Interviewer: A tryptophan sits on one strand of this site, which belongs to a PH domain-containing protein from Erwiniaceae. The binder is an antibody Fv, numbered sequentially along each chain.

The target sequence: MRKRIPVSSVPDEENESEWISLIQRIIPKIETELTGSLLWYSQNAQYVPGSVKIISVEQTEPSGYKMTYSFCWNVFNACLDIDADETTIQSVNFESRPDALIFDFIDTERAAAADEL

The starting design: VH: QVQLVESGGGVVRPGRSLRLSCAASGFTLKGKLMNWVRQAPGKGLEWVAYILNPEFDIYYRDSVKGRFTISRDDSKNTLYLQMNSLRTEDTAVYYCARMIAPVYQGGEFEVNDDVWGLGTTVTVSS VL: DIVMTQSPLSLSVTPGEPASISCRSSQSLLSILGLNYLDWYLQKPGHSPQLLIYLGSSRASGVPDRFSGSGSGTEYTLKISRVEAEDVGVYYCMQSRKPPYTFGQGTKLEIK

Co-folded model of the target and the binder:
């Protein structure tokens, strides 16, 4: 699924810190899509809100980028007294436009179907 | 073309300090999970520390925590291990390594290549 | 800490014969995402370690197909279908499921 996020300006291709700052401001708009892979795990896996952290932003082609990020999620089982945190590292590709970033997210409908196993 | 080269090993007395360097070529260290692994003479491999993001993803084995500091200089593409308060049990060959780290993307896991340096020798003796 | 236990610790093999090394972990190395965070390394005499098998069963680039890994959870096996002289060295299993990362004690393989 491609999602278009409007932005006012785009950093220079080489300036990773400005890319990270820009995307940090966008995270609230894409947090659900960034963590959508949890739908494949189980009903017991819960995302820890606010835990998305950007590790790197690398240019892979002209106007094409790969963002590597991490997030935390929790597995809880009261019967076994288990409260375990997991950290997952993921990547997503995006393209830059003069006025937008276009992210290539996984299809959440397929993820939801897989979770029903 | 991908290469890691360690330096800064030597012979020191207990309680002294050394800084190890690991220069990377053929890839950028920034954003990569980087490790230090050591091997005492005649002994097995022992993981020491890793760094992913210098602000929040640093871990140490208990025996070096508080004495060793892993860090990275992105402008020099170089990984460091500052070793303070050295003990005789820290005597080892020290390797830097980019180990396998699976990253989920597009419905599947991707892995990097494994890369090790040749090691640098640290000897701590009285 | 996850304790990794290898057996045997020493192995003497006639060239052309099979070899098998087992590795047991004190905790499951299988993630909820279905990955086994167990790698196998070979350290040849005088060399740095080289990866043979990653994530339980995947062969690293350039590793001959006589090397295979199997297992899941807490028990893992490295097999060499026909040992060659170049296979001499110390074999380590390593877990990267949780820091601190830990190695097995090593298995020294020698040619008989």
């Amino acid at each position: 699924m491609r999602k278009r996020i409007p932005v006012s300006s785009v950093p220079d291709e080489e300036n990773e810190s400005e890319w990270i700052s820009l995307i940090q401001r966008i995270i609230p708009k894409i947090e659900t899509e960034l963590t959508g892979s949890l739908l494949w795990y189980s009903q017991n896996a819960q995302y820890v809100p606010g835990s998305v952290k950007i590790i790197s932003v690398e240019q892979t082609e002209p106007s094409g980028y790969k963002m590597t990020y991490s997030f935390c999620w929790n597995v809880f089982n009261a019967c076994l007294d288990i409260d375990a945190d997991e950290t997952t590292i993921q990547s997503v590709n995006f393209e830059s436009r003069p006025d937008a970033l276009i992210f290539d997210f996984i299809d959440t409908e397929r993820a939801a179907a897989a979770d029903e196993l | 073309q991908v290469q890691l080269v360690e330096s800064g090993g030597g012979v020191v007395r207990p309680g002294r300090s050394l800084r190890l360097s690991c220069a990377a070529s053929g890839f950028t260290l920034k954003g990569k999970l980087m490790n230090w692994v050591r091997q005492a003479p005649g002994k097995g491999l022992e993981w020491v520390a890793y760094i992913l993001n210098p602000e929040f993803d640093i871990y140490y084995r208990d025996s070096v925590k508080g004495r060793f500091t892993i860090s990275r200089d992105d402008s020099k593409n170089t990984l460091y291990l500052q070793m303070n308060s050295l003990r005789t049990e820290d005597t080892a060959v020290y390797y830097c390594a980019r180990m396998i780290a699976p990253v989920y993307q597009g419905g599947e896991f991707e892995v990097n290549d494994d890369v090790w340096g040749l090691g640098t020798t640290v000897t701590v003796s009285s | 800490d996850i304790v990794m236990t290898q057996s045997p610790l020493s192995l003497s093999v006639t060239p052309g014969e099979p070899a098998s090394i087992s590795c047991r972990s004190s905790q499951s190395l299988l993630s909820i995402l279905g990955l086994n965070y167990l790698d196998w390394y070979l350290q040849k005499p005088g060399h740095s370690p080289q990866l043979l098998i990653y994530l339980g069963s995947s062969r690293a680039s350039g590793v001959p197909d006589r090397f295979s890994g199997s297992g899941s959870g807490t028990e893992y096996t490295l097999k060499i279908s026909r040992v060659e002289a170049e296979d001499v060295g110390v074999y380590y299993c390593m877990q990267s499921r949780k820091p601190p990362y830990t190695f097995g004690q090593g298995t020294k393989l020698e040619i008989k």

What are the comparisons based on?

Designer: Every structure and every verdict on binding here comes from computation, with nothing measured. Each trial is compared with the template, the best design so far.

Interviewer: The first trial puts phenylalanine in place of VH Tyr104, in CDR-H3. What happens?

Designer: The tyrosine rests against the target's Ser37 and Gln90, and its backbone hydrogen-bonds to those of Ile89 and Ser91. Predicted binding is about the same, so the template stays. Phenylalanine keeps those contacts and adds target Tyr41, suggesting that the hydroxyl is dispensable.

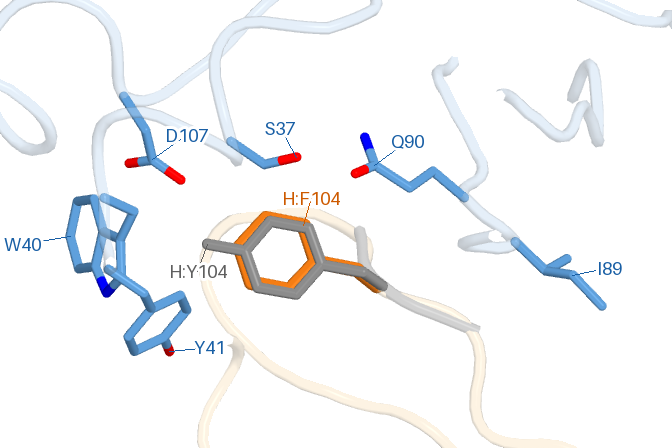
Phenylalanine (orange) in place of VH Tyr104 (gray), with target residues including Ser37, Tyr41, Ile89 and Gln90 in blue. Only one of the repeated predictions is pictured each time, with dashes for its possible hydrogen bonds; the text goes by what most predictions agree on, which may be fewer bonds.

Interviewer: And valine in place of VL Leu33, in CDR-L1?

Designer: The leucine touches target Tyr41 and Thr88. This variant is predicted to bind similarly and is not kept. Valine meets target Tyr41 and Trp73, while VH Phe109 also reaches Tyr41. Either aliphatic side chain seems to suit this aromatic patch.

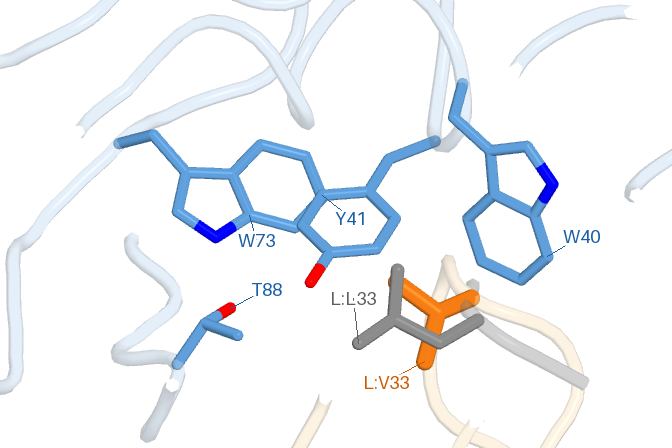
Valine in place of VL Leu33, with target Trp40, Tyr41, Trp73 and Thr88.

Interviewer: What about serine in place of VH Lys30, in CDR-H1?

Designer: The lysine lies against Glu16, on a target helix, and forms a salt bridge with it. The serine variant is predicted to bind better and becomes the template. Serine hydrogen-bonds to Glu16, and VH Asn53 gains contact with target Ile55, although the framework's VH Asp74 now sits near the like-charged Glu16. A short side chain may let the loop settle closer.

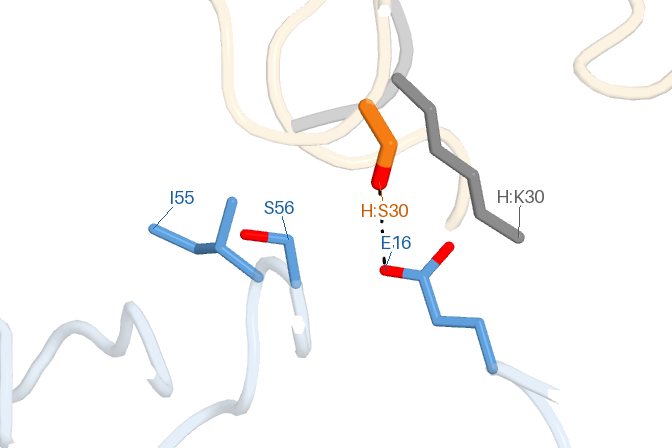
Serine in place of VH Lys30, with target Glu16, Ile55 and Ser56.

Interviewer: Next door, how does serine in place of VH Gly31 fare?

Designer: The glycine only grazes target Ile55 and Ser56. With serine, the design is predicted to bind worse, so glycine stays. A hydrogen bond to target Glu58 appears, but the one from VH Ser30 to Glu16 disappears. Perhaps glycine's size or flexibility helps position its neighbour.

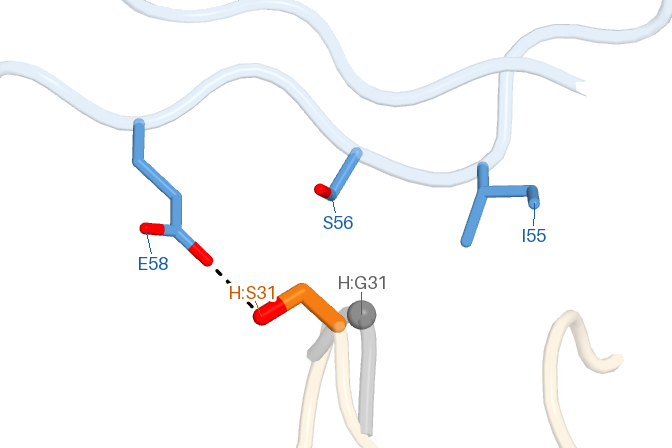
Serine in place of VH Gly31, with target Ile55, Ser56 and Glu58.

Interviewer: What does isoleucine in place of VH Leu52 do?

Designer: That CDR-H2 leucine leans on target Ile55. Predicted binding hardly changes, and leucine remains. Isoleucine makes only faint contact with Ile55, while VH Tyr104 picks up target Ile106, which may compensate.

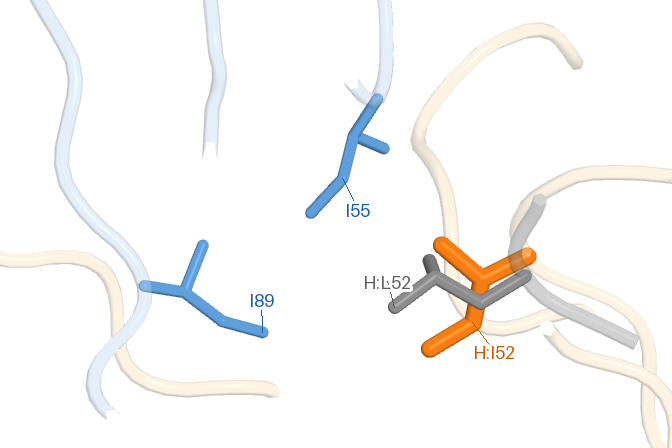
Isoleucine in place of VH Leu52, with target Ile55 and Ile89.

Interviewer: And aspartate in place of VL Ser31, in CDR-L1?

Designer: The serine just brushes target Glu86. The substitution is predicted to improve binding and joins the template. Aspartate puts a negative charge near Glu86, which would ordinarily be unfavorable. Elsewhere, VH Tyr104 gains target Thr88, VH Gln105 moves its hydrogen bond from target Asn93 to Ser91, and VH Asn53 loses target Ile55. The interface may shift as a whole, but these contacts do not clearly explain the gain.

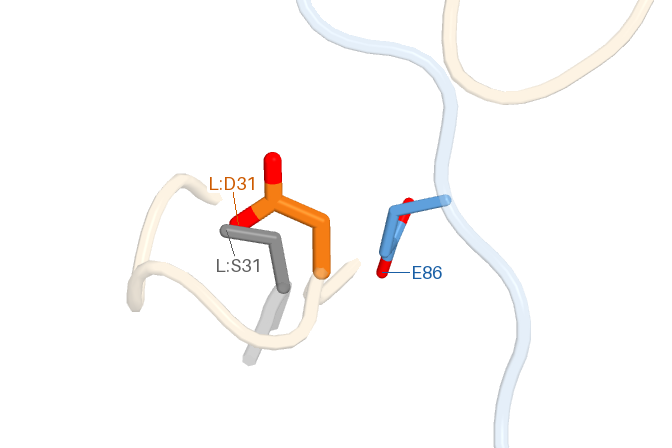
Aspartate in place of VL Ser31, with target Glu86.

Interviewer: How about serine in place of VH Asn53, in CDR-H2?

Designer: The asparagine hydrogen-bonds to the backbone of target Ile54. The variant is predicted to bind about equally well, leaving the template unchanged. Serine scarcely reaches Ile54, so that bond probably contributes little.

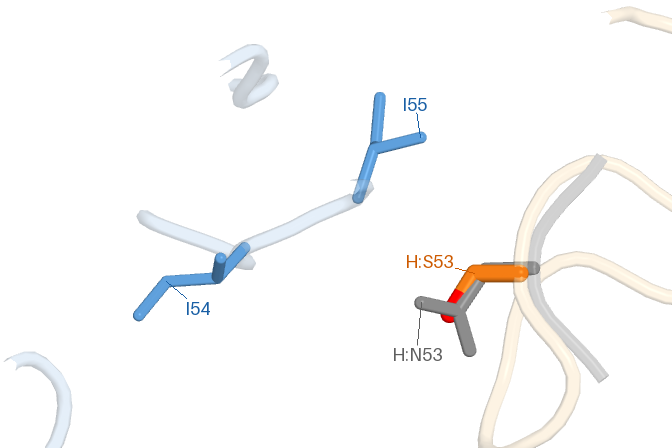
Serine in place of VH Asn53, with target Ile54 and Ile55.

Interviewer: What comes of tryptophan in place of VH Val103, in CDR-H3?

Designer: The valine nestles against Ile89 and Gln90 on a target strand. This design is predicted to bind far worse, and valine stays. Tryptophan retains Ile89 but loses Gln90, while VH Gln105 regains its bond to target Asn93. The large ring probably fits poorly so close to where the two backbones pair.

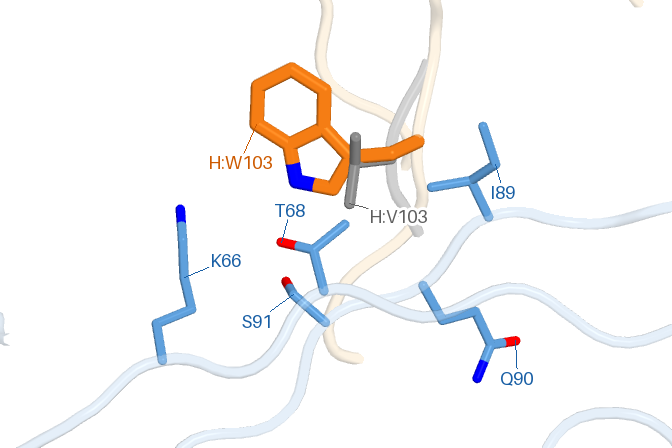
Tryptophan in place of VH Val103, with target Lys66, Thr68, Ile89, Gln90 and Ser91.

Interviewer: And histidine in place of VH Ser30?

Designer: The serine hydrogen-bonds to target Glu16. Predicted binding is much worse with histidine, so serine is retained. Histidine still bonds to Glu16 and also presses against it. VH Glu110 gains a salt bridge with target Lys66, and the like-charge pairings of VH Asp74 and VL Asp31 vanish, but VL Ile32 loses target Ala84. Much of that looks favorable, so the contacts explain the result poorly. Since serine also beats lysine, small size may be what counts here.

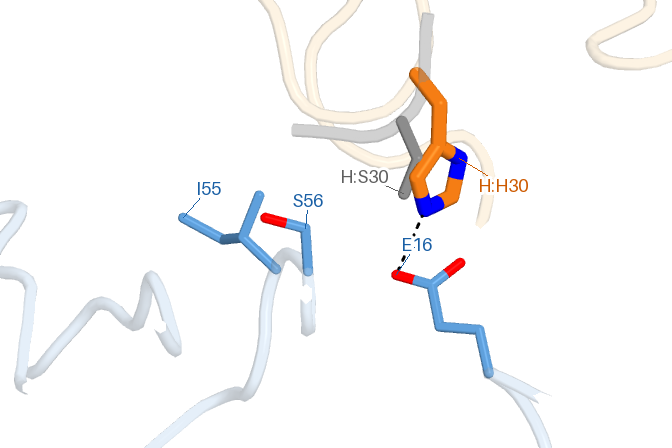
Histidine in place of VH Ser30, with target Glu16, Ile55 and Ser56.

Interviewer: What about leucine in place of VH Ala101, in CDR-H3?

Designer: The alanine has no consistent contact with the target. The leucine variant is predicted to bind better and becomes the template. Leucine reaches target Ile89, and VH Val103 adds target Thr68. The longer side chain likely covers nonpolar surface that alanine leaves open.

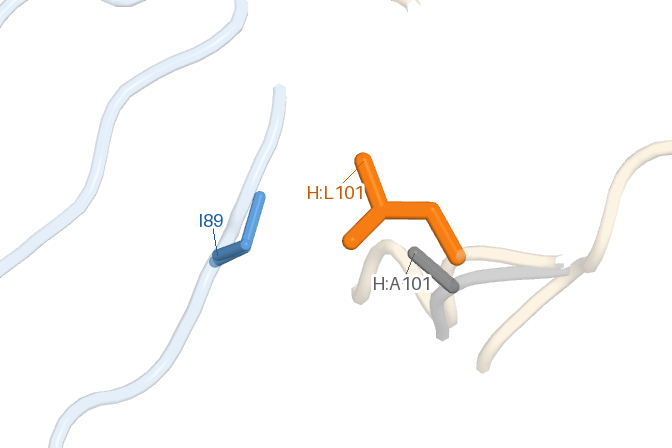
Leucine in place of VH Ala101, with target Ile89.

Interviewer: In the same loop, how does histidine in place of VH Gln105 do?

Designer: The glutamine hydrogen-bonds to target Ser91. Binding is predicted to be much the same, so glutamine stays. Histidine bonds to the backbone of Ser91, apparently trading one polar contact for a comparable one.

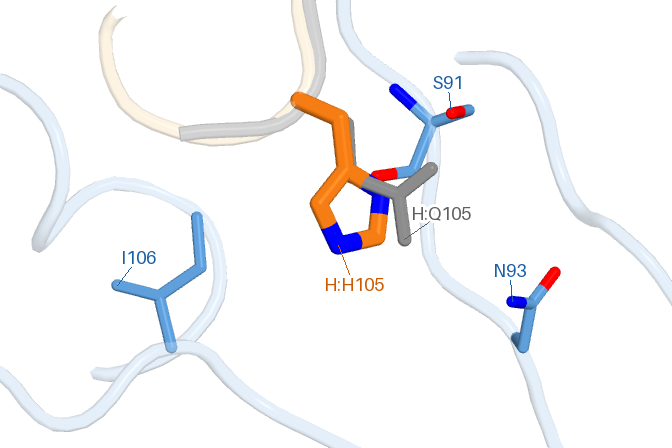
Histidine in place of VH Gln105, with target Ser91, Asn93 and Ile106.

Interviewer: What happens with aspartate in place of VL Leu33?

Designer: In this template, the leucine sits against target Tyr41 and Trp73. The variant is predicted to bind far worse and is set aside. Aspartate keeps only Tyr41. VL Ile32 loses target Ala84 and its backbone hydrogen bond to Glu86, and VH Tyr104 loses target Thr88. A charge is probably costly to bury against these rings, and it seems to unsettle nearby contacts.

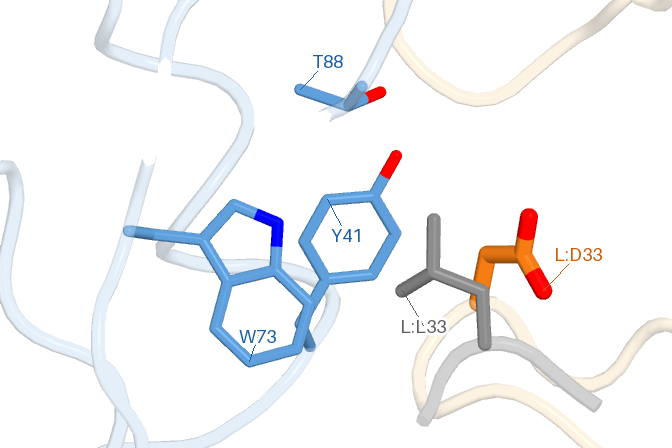
Aspartate in place of VL Leu33, with target Tyr41, Trp73 and Thr88.

Interviewer: And tyrosine in place of VL Leu33?

Designer: Again the leucine starts against target Tyr41 and Trp73. The tyrosine design is predicted to bind worse, so leucine remains. Tyrosine keeps both rings and also touches and hydrogen-bonds to target Thr88. VH Tyr104 exchanges Thr88 for target Gln90, and VH Val103 loses target Thr68. VH Gln105 bonds to target Asn93, VL Ile32 reaches Tyr41, and VL Asp31 is no longer near target Glu86. The extra bulk may displace CDR-H3 enough to outweigh the new contacts.

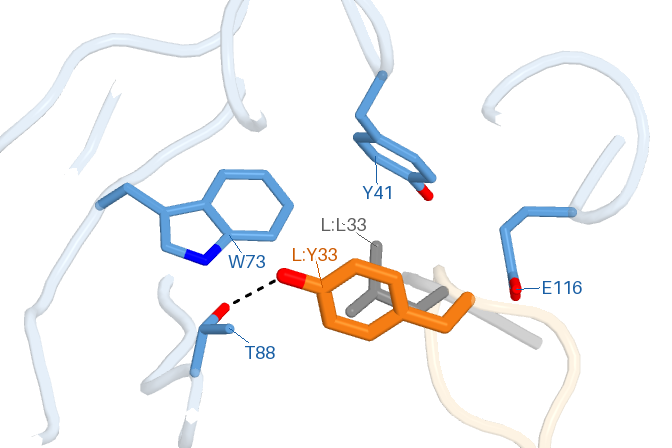
Tyrosine in place of VL Leu33, with target Tyr41, Trp73, Thr88 and Glu116.

Interviewer: How about tyrosine in place of VH Phe56, in CDR-H2?

Designer: The phenylalanine lies along target Lys53. Predicted binding is essentially unchanged, and the template stands. Tyrosine makes the same contact, so its hydroxyl appears to add little.

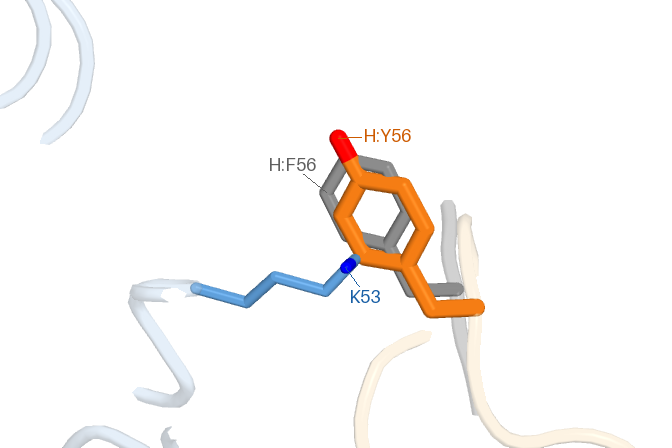
Tyrosine in place of VH Phe56, with target Lys53.

Interviewer: Which design comes out best overall?

Designer: The one with serine in place of VH Lys30, leucine in place of VH Ala101 and aspartate in place of VL Ser31. It is predicted to bind far better than the start, and its interface is modelled with confidence.

Its sequence: VH: QVQLVESGGGVVRPGRSLRLSCAASGFTLSGKLMNWVRQAPGKGLEWVAYILNPEFDIYYRDSVKGRFTISRDDSKNTLYLQMNSLRTEDTAVYYCARMILPVYQGGEFEVNDDVWGLGTTVTVSS VL: DIVMTQSPLSLSVTPGEPASISCRSSQSLLDILGLNYLDWYLQKPGHSPQLLIYLGSSRASGVPDRFSGSGSGTEYTLKISRVEAEDVGVYYCMQSRKPPYTFGQGTKLEIK

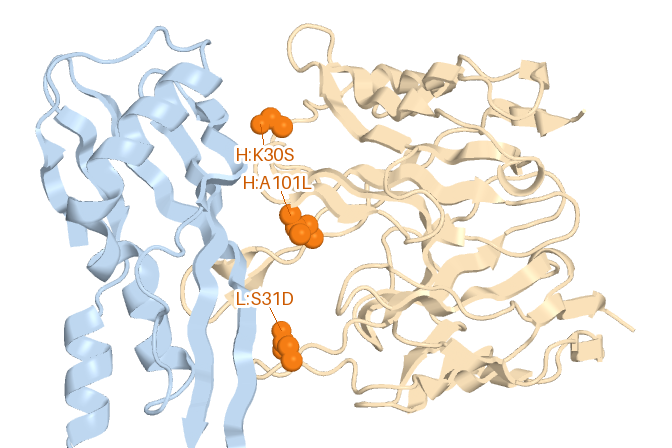
The whole final complex, with the target pale blue, the binder pale orange and the side chains that differ from the start as orange spheres.

Interviewer: So what does this target want from a binder?

Designer: The predictions favor a CDR-H3 whose backbone pairs with the target strand at Ile89 and Ser91, with leucine at VH 101, compact valine at VH 103, and tyrosine or phenylalanine at VH 104. Over target Tyr41 and Trp73, they favor a modest aliphatic side chain at VL 33. Beside it, VL Ile32 covers target Trp73 and Val75, and VL Arg97 forms a salt bridge with target Glu86, though neither binder residue is varied. Aspartate is preferred to serine at VL 31, for unclear reasons.

Near target Glu16, the preference is for small, polar serine at VH 30, followed by glycine. VH 52, 53, 56 and 105 tolerate the similar side chains tried. The predictions argue against bulk at VH 30 or 103, and against a negative charge or a large ring at VL 33. An extra hydrogen bond or salt bridge does not by itself mean better predicted binding.